# Editing a minibinder against nucleotide-binding protein P9215_05621

The starting design was an 84-residue helical minibinder that sat with its first two helices against nucleotide-binding protein P9215_05621 from Prochlorococcus marinus. All structures and outcomes here were computed predictions, not experimental measurements.

Target sequence: MAESFSFDVVSDFDRQELVNTLDQVKREISQRYDLKGTETSVDLDKENIFIITNSELTLNSVNDIIRQKAIKRNLSLKIFDYGEIEMVSGNRVKQTILLKQGIKQDIAKKISKNIRDQIKKINVSINGDTLRVASKSKNDLQFAIKLVSELEESLNIPLKANNFR

Starting design: GLRRYLHHIKYGYEQIREDAEAARRKFKIIRREVFRLRRNRVAREIVPLLDEIDEALASGLSNDEIYRRARSAYRRAKELVEND

Backbone model:
């Protein structure tokens, strides 16, 4: 009835930029003195980056390169969920990095609760892997945007406000 | 060999100003791996230099001062490796 303002909360990244990032990572691995003899592999599927290499130190260096190249391509480092380091055959190590994309249901519930706990009479709905935040008050909506930025840091996931109405 | 570890030490101390916690994690790994090579005389001489870096990273000093101390330790480690 009364006029309402709204925005969406989303979590996404540019997959082509990630592909480009990993191409640069592979190039640097092939060129760096401390890495080029290590038979390191870096592979990407829909949900994961898989790294196999010869030591935990080399793995740590590959992860540093991934972060450096991702920053240069404006990818959030919060997309990377680093799994446990596994020992695999040949005295090699493997790490799987899960790519965080979309807002999981349990995380969406936490975001919704946090916003509703702090802003009276705010509407938060969960729509698949996104949220919609609506209010009659522009000031409350601006405060909700601030809360989303704080939640991005505390939850360590990339969150973005868009589709303002 | 030990020359590879020099490169890891160099990348590690260069990281201190931007991300001291990442550098701290890297130096713990470096120290552990170099210590495993302690049958080698040069590796044994590098371990105390890595201890200096770890102590600086735990010290509460500014990142600039930690960087300078780690760079100094690196230069001494480089001399040991290159003169062997």
């Amino acid at each position: 009835m009364a006029e309402s303002f709204s925005f969406d909360v989303v979590s996404d990244f540019d997959r082509q930029e990630l592909v480009n990032t990993l191409d640069q990572v592979k190039r640097e691995i092939s060129q760096r003195y401390d890495l080029k003899g290590t038979e390191t592999s870096v592979d990407l599927d829909k949900e994961n980056i898989f790294i196999i290499t010869n030591s935990e130190l080399t793995l740590n260096s590959v992860n540093d390169i991934i972060r450096q190249k991702a920053i240069k391509r404006n990818l959030s480092l919060k997309i990377f969920d680093y799994g446990e380091i596994e020992m695999v055959s040949g005295n090699r190590v493997k790490q799987t990095i899960l790519l965080k994309q979309g807002i999981k249901q349990d995380i969406a519930k936490k975001i919704s609760k946090n916003i509703r706990d702090q802003i009276k009479k705010i509407n938060v709905s969960i729509n698949g892997d996104t949220l919609r935040v609506a209010s009659k008050s522009k000031n409350d909506l601006q405060f909700a945007i601030k809360l989303v930025s704080e939640l991005e840091e505390s939850l360590n996931i990339p969150l973005k406000a868009n589709n303002f109405r | 060999g030990l020359r590879r570890y020099l490169h890891h030490i160099k990348y590690g101390y260069e990281q201190i100003r931007e991300d001291a916690e990442a550098a701290r994690r890297k130096f713990k790994i470096i120290r552990r791996e170099v210590f495993r090579l302690r049958r080698n005389r040069v590796a044994r001489e590098i371990v105390p230099l890595l201890d200096e870096i770890d102590e600086a990273l735990a010290s509460g000093l500014s990142n600039d001062e930690i960087y300078r101390r780690a760079r100094s330790a690196y230069r001494r480690a480089k001399e040991l490796v290159e003169n062997d």

On binder helix 1, Arg4, His7, His8 and Tyr11 lay along the target's Arg32–Tyr33–Asp34 loop. Binder Tyr5 and His8, with Ile29, Ile30 and Glu33 from helix 2, surrounded Leu57 on a target helix. Binder Lys26 and Arg32 formed salt bridges with target Asp64 and Glu56, respectively. Each design was made from, and compared with, the best binder so far, called the parent sequence.

1. The edits p.His8Tyr, p.Lys26Trp and p.Arg32His were together predicted to be highly detrimental to binding. The original residues had supplied hydrogen bonds to target Asn60 and Ser61 and salt bridges to Asp64 and Glu56. Added bulk and lost charge may have hurt, but the binder could not be placed reliably, and no single edit could be blamed.

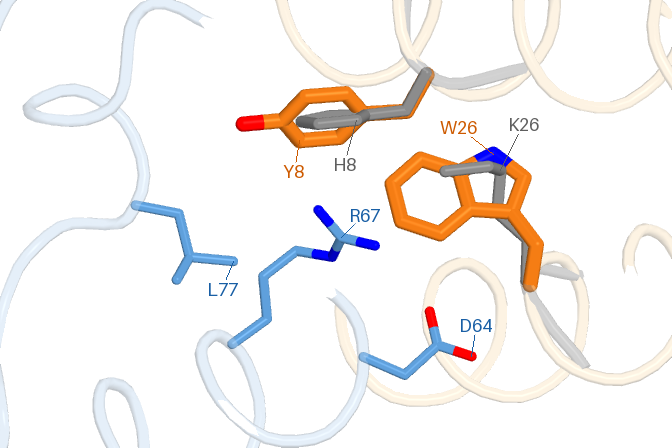
Edits p.Lys26Trp and p.His8Tyr with target Asp64, Arg67 and Leu77, the old binder overlaid on the new pose (old side chains gray, new orange, target blue). Dashes in these pictures mark polar contacts in a single prediction; the text follows the consensus of the predictions, so the two can differ.

2. Carrying p.His7Asp, the binder formed a far stronger predicted interaction and became the parent sequence. On helix 1, Asp7 rested against target Tyr33 and Asp34, as histidine had. Binder Lys10 gained contact with Tyr33, and Tyr11 gained hydrogen bonds to target Arg32 and Tyr33. Binder Arg4 lost its bond to target Asp34, and Lys26 its links to Asn60 and Asp64. The small acidic residue may have let the helix settle differently on the loop.

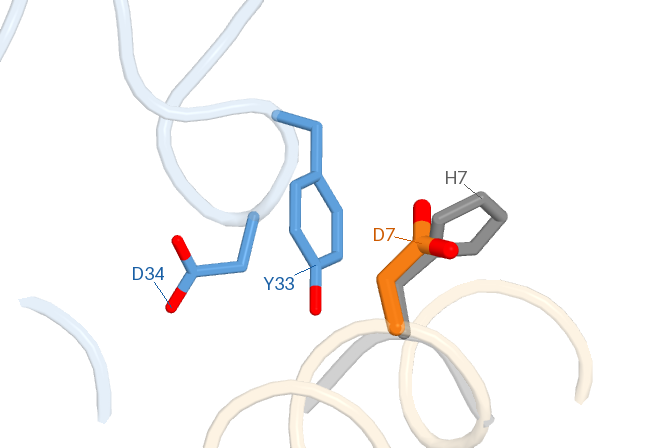
Edit p.His7Asp with target Tyr33 and Asp34, the old binder overlaid on the new pose.

3. Predicted binding after p.Asp54Leu, p.Glu55Arg and p.Arg71Lys was about the same. These positions on helices 3 and 4 made no lasting target contact before or after. Binder Lys10 lost contact with target Tyr33 at no evident cost, and the edits were not kept.

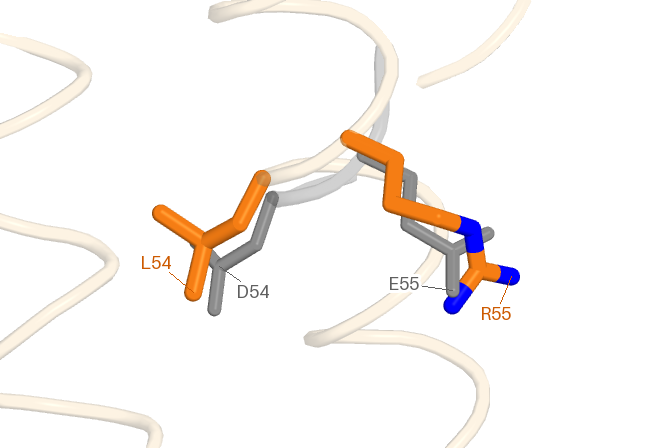
Edits p.Asp54Leu and p.Glu55Arg, with no target residue nearby.

4. The edit p.Lys10Trp was computed to be detrimental to binding. Lysine on helix 1 had lain against target Tyr33, which tryptophan only grazed. Binder Asp7 and His8 also lost contact with target Asp34, and Tyr11 its hydrogen bond to target Arg32, suggesting that the large ring disturbed the fit along the loop.

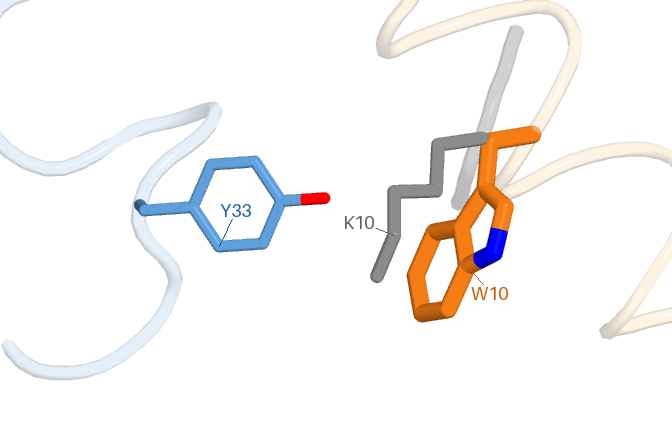
Edit p.Lys10Trp beside target Tyr33.

5. With p.Val81Leu, the modelled interaction roughly matched that of the parent sequence, which was retained. Neither hydrophobic side chain on helix 4 engaged the target. Elsewhere, binder Ile29 reached target Glu56 and binder Glu33 bonded to the Leu57 backbone, while Lys10 left target Tyr33.

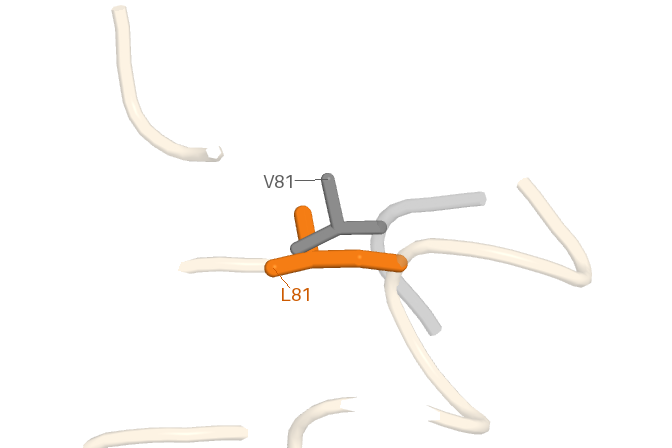
Edit p.Val81Leu, with no target residue in range.

6. Predicted binding after p.Arg32Asn was probably weaker. The arginine on binder helix 2 had formed a salt bridge with target Glu56, whereas the shorter, uncharged asparagine found no steady partner. Losing that charge pair was a plausible cause, although binder His8 and Lys10 also lost contacts with the target loop.

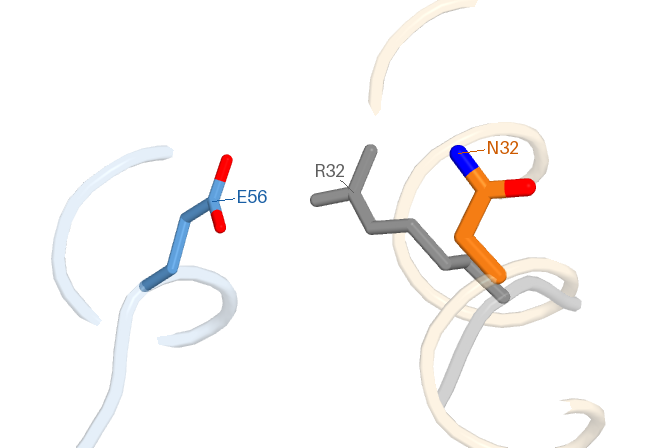
Edit p.Arg32Asn with target Glu56.

7. For binding the target, p.Asp7Asn was predicted to be detrimental. Asparagine kept the packing against target Tyr33 and Asp34 and even added a hydrogen bond to the Tyr33 backbone, so the contacts did not explain the decline. Since the two side chains are similar in size, the negative charge may have mattered.

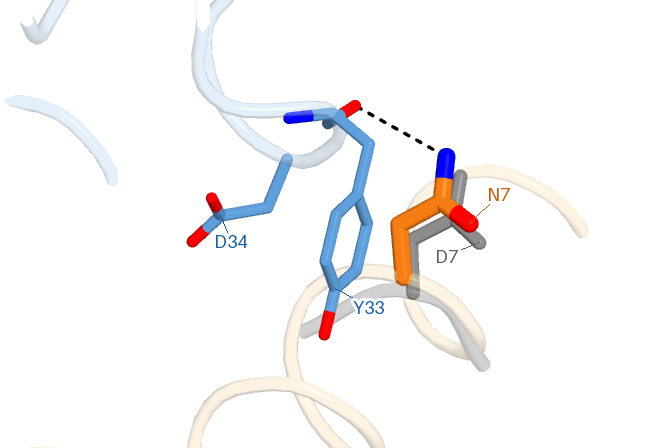
Edit p.Asp7Asn beside target Tyr33 and Asp34.

8. Carrying p.Glu55Arg, the binder was expected to bind about as well as the parent sequence, which stayed in place. This charge reversal on helix 3 lay outside the interface. A new hydrogen bond between binder Asp19 and target Gln68 brought no apparent benefit.

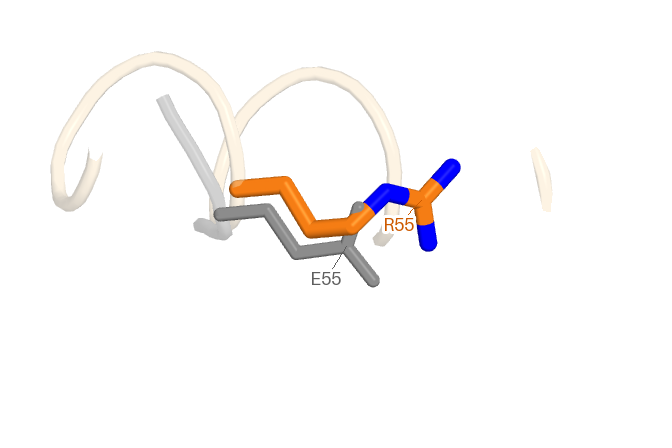
Edit p.Glu55Arg, with no target residue nearby.

9. Computed binding after p.Glu14Arg was essentially unchanged, and the edit was set aside. The glutamate on helix 1 had hydrogen-bonded to target Tyr33, which arginine scarcely reached. Either that bond mattered little, or new ones from binder Asp19 and Glu33 to target Gln68 and Leu57 compensated.

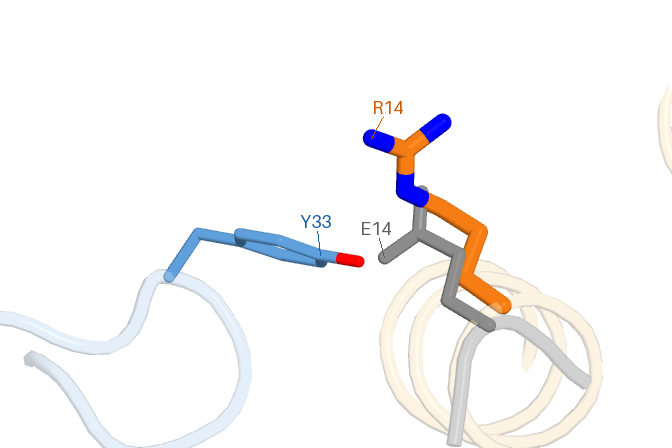
Edit p.Glu14Arg with target Tyr33.

10. Together, p.Asp7His, p.Leu37Glu and p.Asp54Leu were predicted to harm binding. The restored His7 hydrogen-bonded to target Tyr33 and Asp34, but binder His8, Lys10 and Tyr11 each lost a contact with that loop. Binder positions 37 and 54 remained outside the interface. Design 2 made the reversal at position 7 the likeliest cause, though this design did not isolate it.

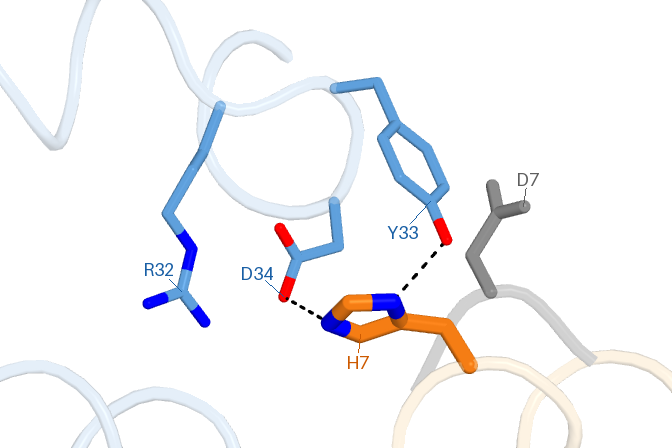
Edit p.Asp7His with target Arg32, Tyr33 and Asp34.

11. With p.Val34Ile, p.Asp54Leu and p.Glu55Arg, the binder formed a slightly stronger predicted interaction, and all three edits entered the parent sequence. Neither position 34 on helix 2 nor the two on helix 3 steadily touched the target, before or after, leaving the gain unexplained. The helix 3 edits had appeared in neutral designs, but p.Val34Ile was never tried alone.

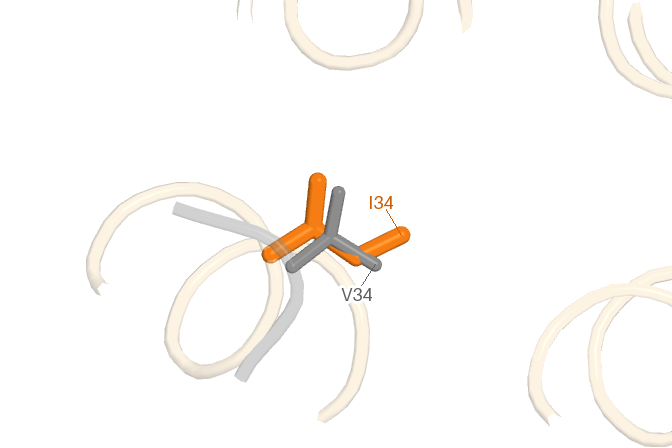
Edit p.Val34Ile, with no target residue close enough to draw.

12. Modelled binding after p.Ile30Val was about the same, so isoleucine stayed. Both branched side chains on helix 2 rested against target Leu57, and this hydrophobic contact apparently tolerated the loss of one carbon.

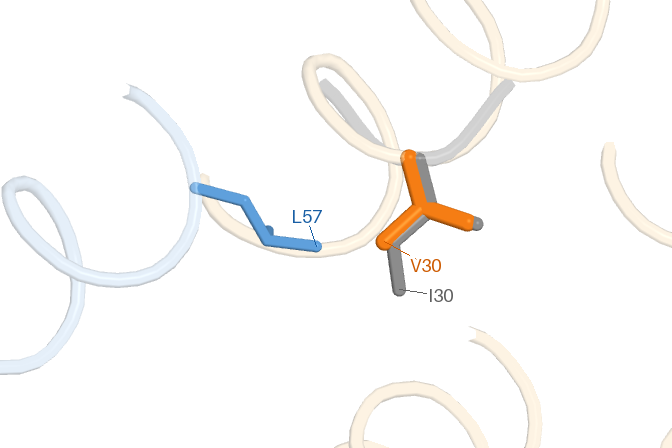
Edit p.Ile30Val beside target Leu57.

13. The edit p.Tyr5Ile was detrimental to predicted binding. Tyrosine on helix 1 had packed against target Leu57, while the shorter isoleucine only brushed it. Binder Asp7 and His8 also lost loop contacts, and gains elsewhere, including a salt bridge from binder Arg36 to target Glu56, did not make up the difference. The ring's reach and broad face seemed to matter.

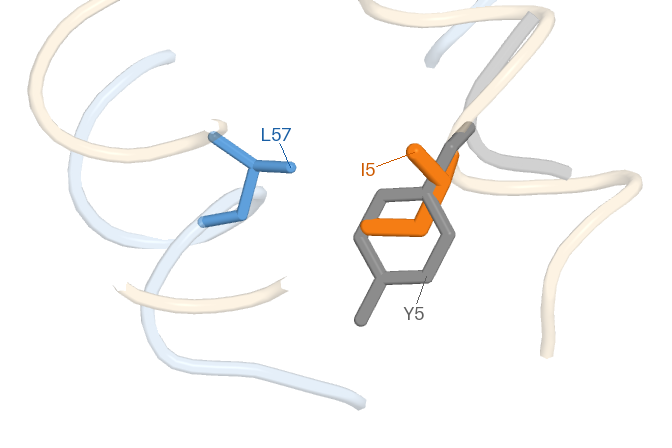
Edit p.Tyr5Ile with target Leu57.

14. Carrying p.Ile29His, the binder roughly matched the parent sequence in computed binding and did not replace it. Histidine on helix 2 kept the packing against target Leu57 and Asn60, a partly polar patch. Binder Glu33 gained contacts with Leu57, perhaps offsetting the loss of the salt bridge to target Glu56 and of binder Tyr11's hydrogen bond to target Arg32.

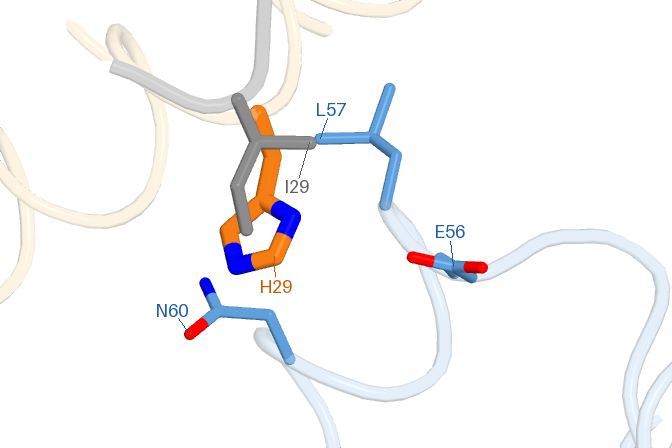
Edit p.Ile29His with target Glu56, Leu57 and Asn60.

15. Predicted binding after p.His8Gln was much the same, and histidine was retained. It had spanned target Asp34 and Leu57 from helix 1. Glutamine kept the Leu57 contact and hydrogen-bonded to the Asp34 backbone, suggesting that a polar side chain of similar reach could fill the role.

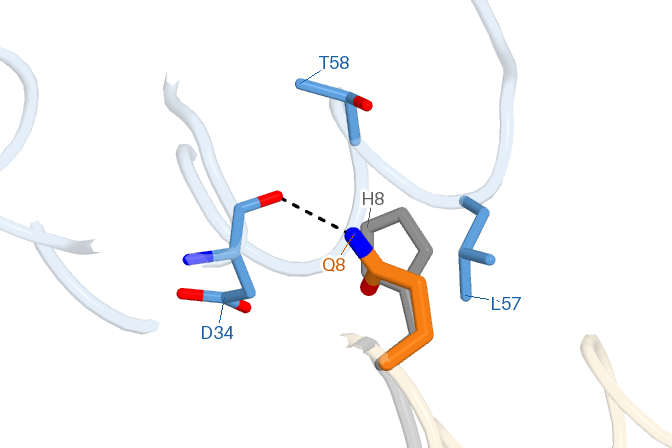
Edit p.His8Gln with target Asp34, Leu57 and Thr58.

16. In combination, p.Asp7Tyr, p.His8Leu and p.Lys10Phe were computed to be severely detrimental to binding. The replaced helix 1 residues had contacted target Tyr33, Asp34 and Leu57, and no dependable bound arrangement emerged without them. A bulkier, more hydrophobic face may have suited the polar loop poorly, but the individual effects could not be separated.

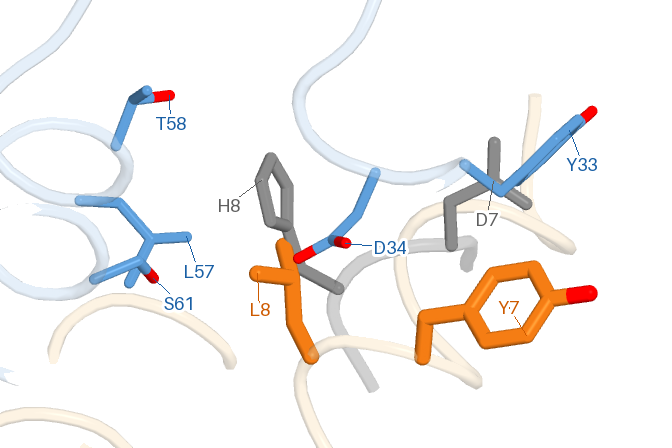
Edits p.His8Leu and p.Asp7Tyr with target Tyr33, Asp34, Leu57, Thr58 and Ser61.

17. With p.Lys26Tyr, the predicted interaction was far weaker than that of the parent sequence. Despite lying near the positive target Arg32, this helix 2 lysine had formed a salt bridge with Asp34 and a hydrogen bond with Ser61. Tyrosine hydrogen-bonded to target Asp34 and touched Leu57 but carried no charge, a likely reason for the drop. The salt bridge between binder Arg25 and target Asp64 also disappeared.

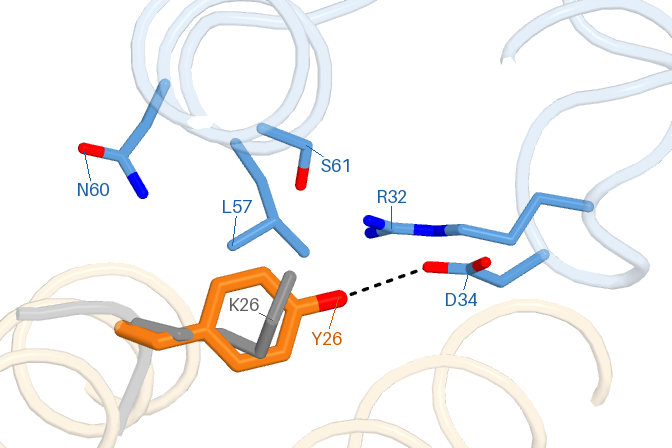
Edit p.Lys26Tyr with target Arg32, Asp34, Leu57, Asn60 and Ser61.

18. Modelled binding after p.Ile30Met was slightly stronger, and the edit joined the parent sequence. Methionine lay against target Leu57 as isoleucine had. Binder Ile29 gained contact with target Glu56, and binder Glu33 bonded to the backbone of Glu56 and Leu57. The flexible, unbranched side chain may have helped helix 2 seat itself.

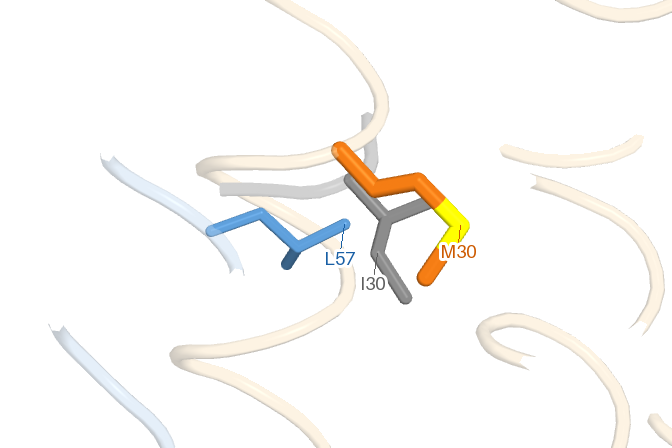
Edit p.Ile30Met beside target Leu57.

19. The edit p.His8Thr was predicted to be detrimental to binding. Threonine kept the contact with target Leu57 but not with Asp34. Binder Lys26 also lost its salt bridge to Asp34, and Glu33 some of its contacts with the target helix. Unlike glutamine, threonine was probably too short to span both patches.

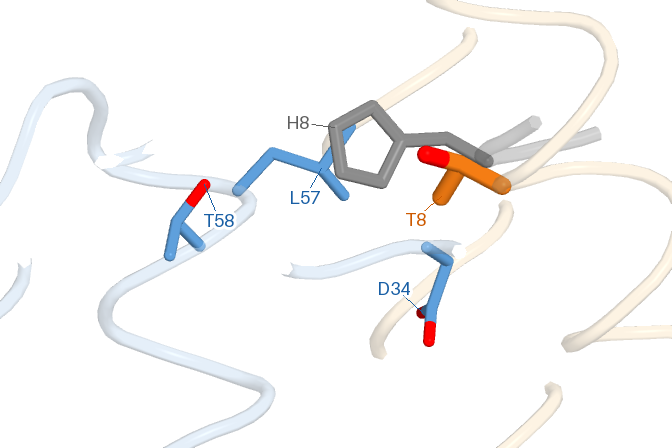
Edit p.His8Thr with target Asp34, Leu57 and Thr58.

The best overall was design 18, which carried p.His7Asp, p.Ile30Met, p.Val34Ile, p.Asp54Leu and p.Glu55Arg. Its interface was modelled with confidence, and its predicted binding was far better than that of the starting design, with p.His7Asp supplying the largest step.

Final design: GLRRYLDHIKYGYEQIREDAEAARRKFKIMRREIFRLRRNRVAREIVPLLDEILRALASGLSNDEIYRRARSAYRRAKELVEND

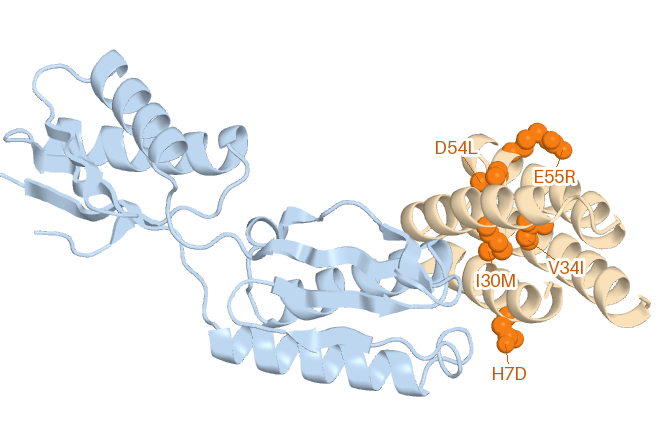
The whole final complex, with the target pale blue, the binder pale orange and side chains that differ from the start as orange spheres.

The predictions favored a binder that held both the target's Arg32–Tyr33–Asp34 loop and the helical patch around Leu57. On binder helix 1, they favored aromatic tyrosine at position 5, aspartate over histidine or asparagine at 7, a polar side chain with the reach of histidine or glutamine at 8, and lysine over tryptophan at 10. Binder Tyr11 also gripped the loop but was never varied.

On binder helix 2, they favored positively charged lysine at 26, facing target Asp34, and probably arginine at 32, facing target Glu56. All the hydrophobic residues tried suited position 30, with methionine slightly ahead, while position 29 accepted isoleucine or histidine. Edits away from the interface changed little. The predictions argued against shortening the side chains at 5 and 8, putting an aromatic ring at 26, or making the loop-facing side of helix 1 bulky and hydrophobic.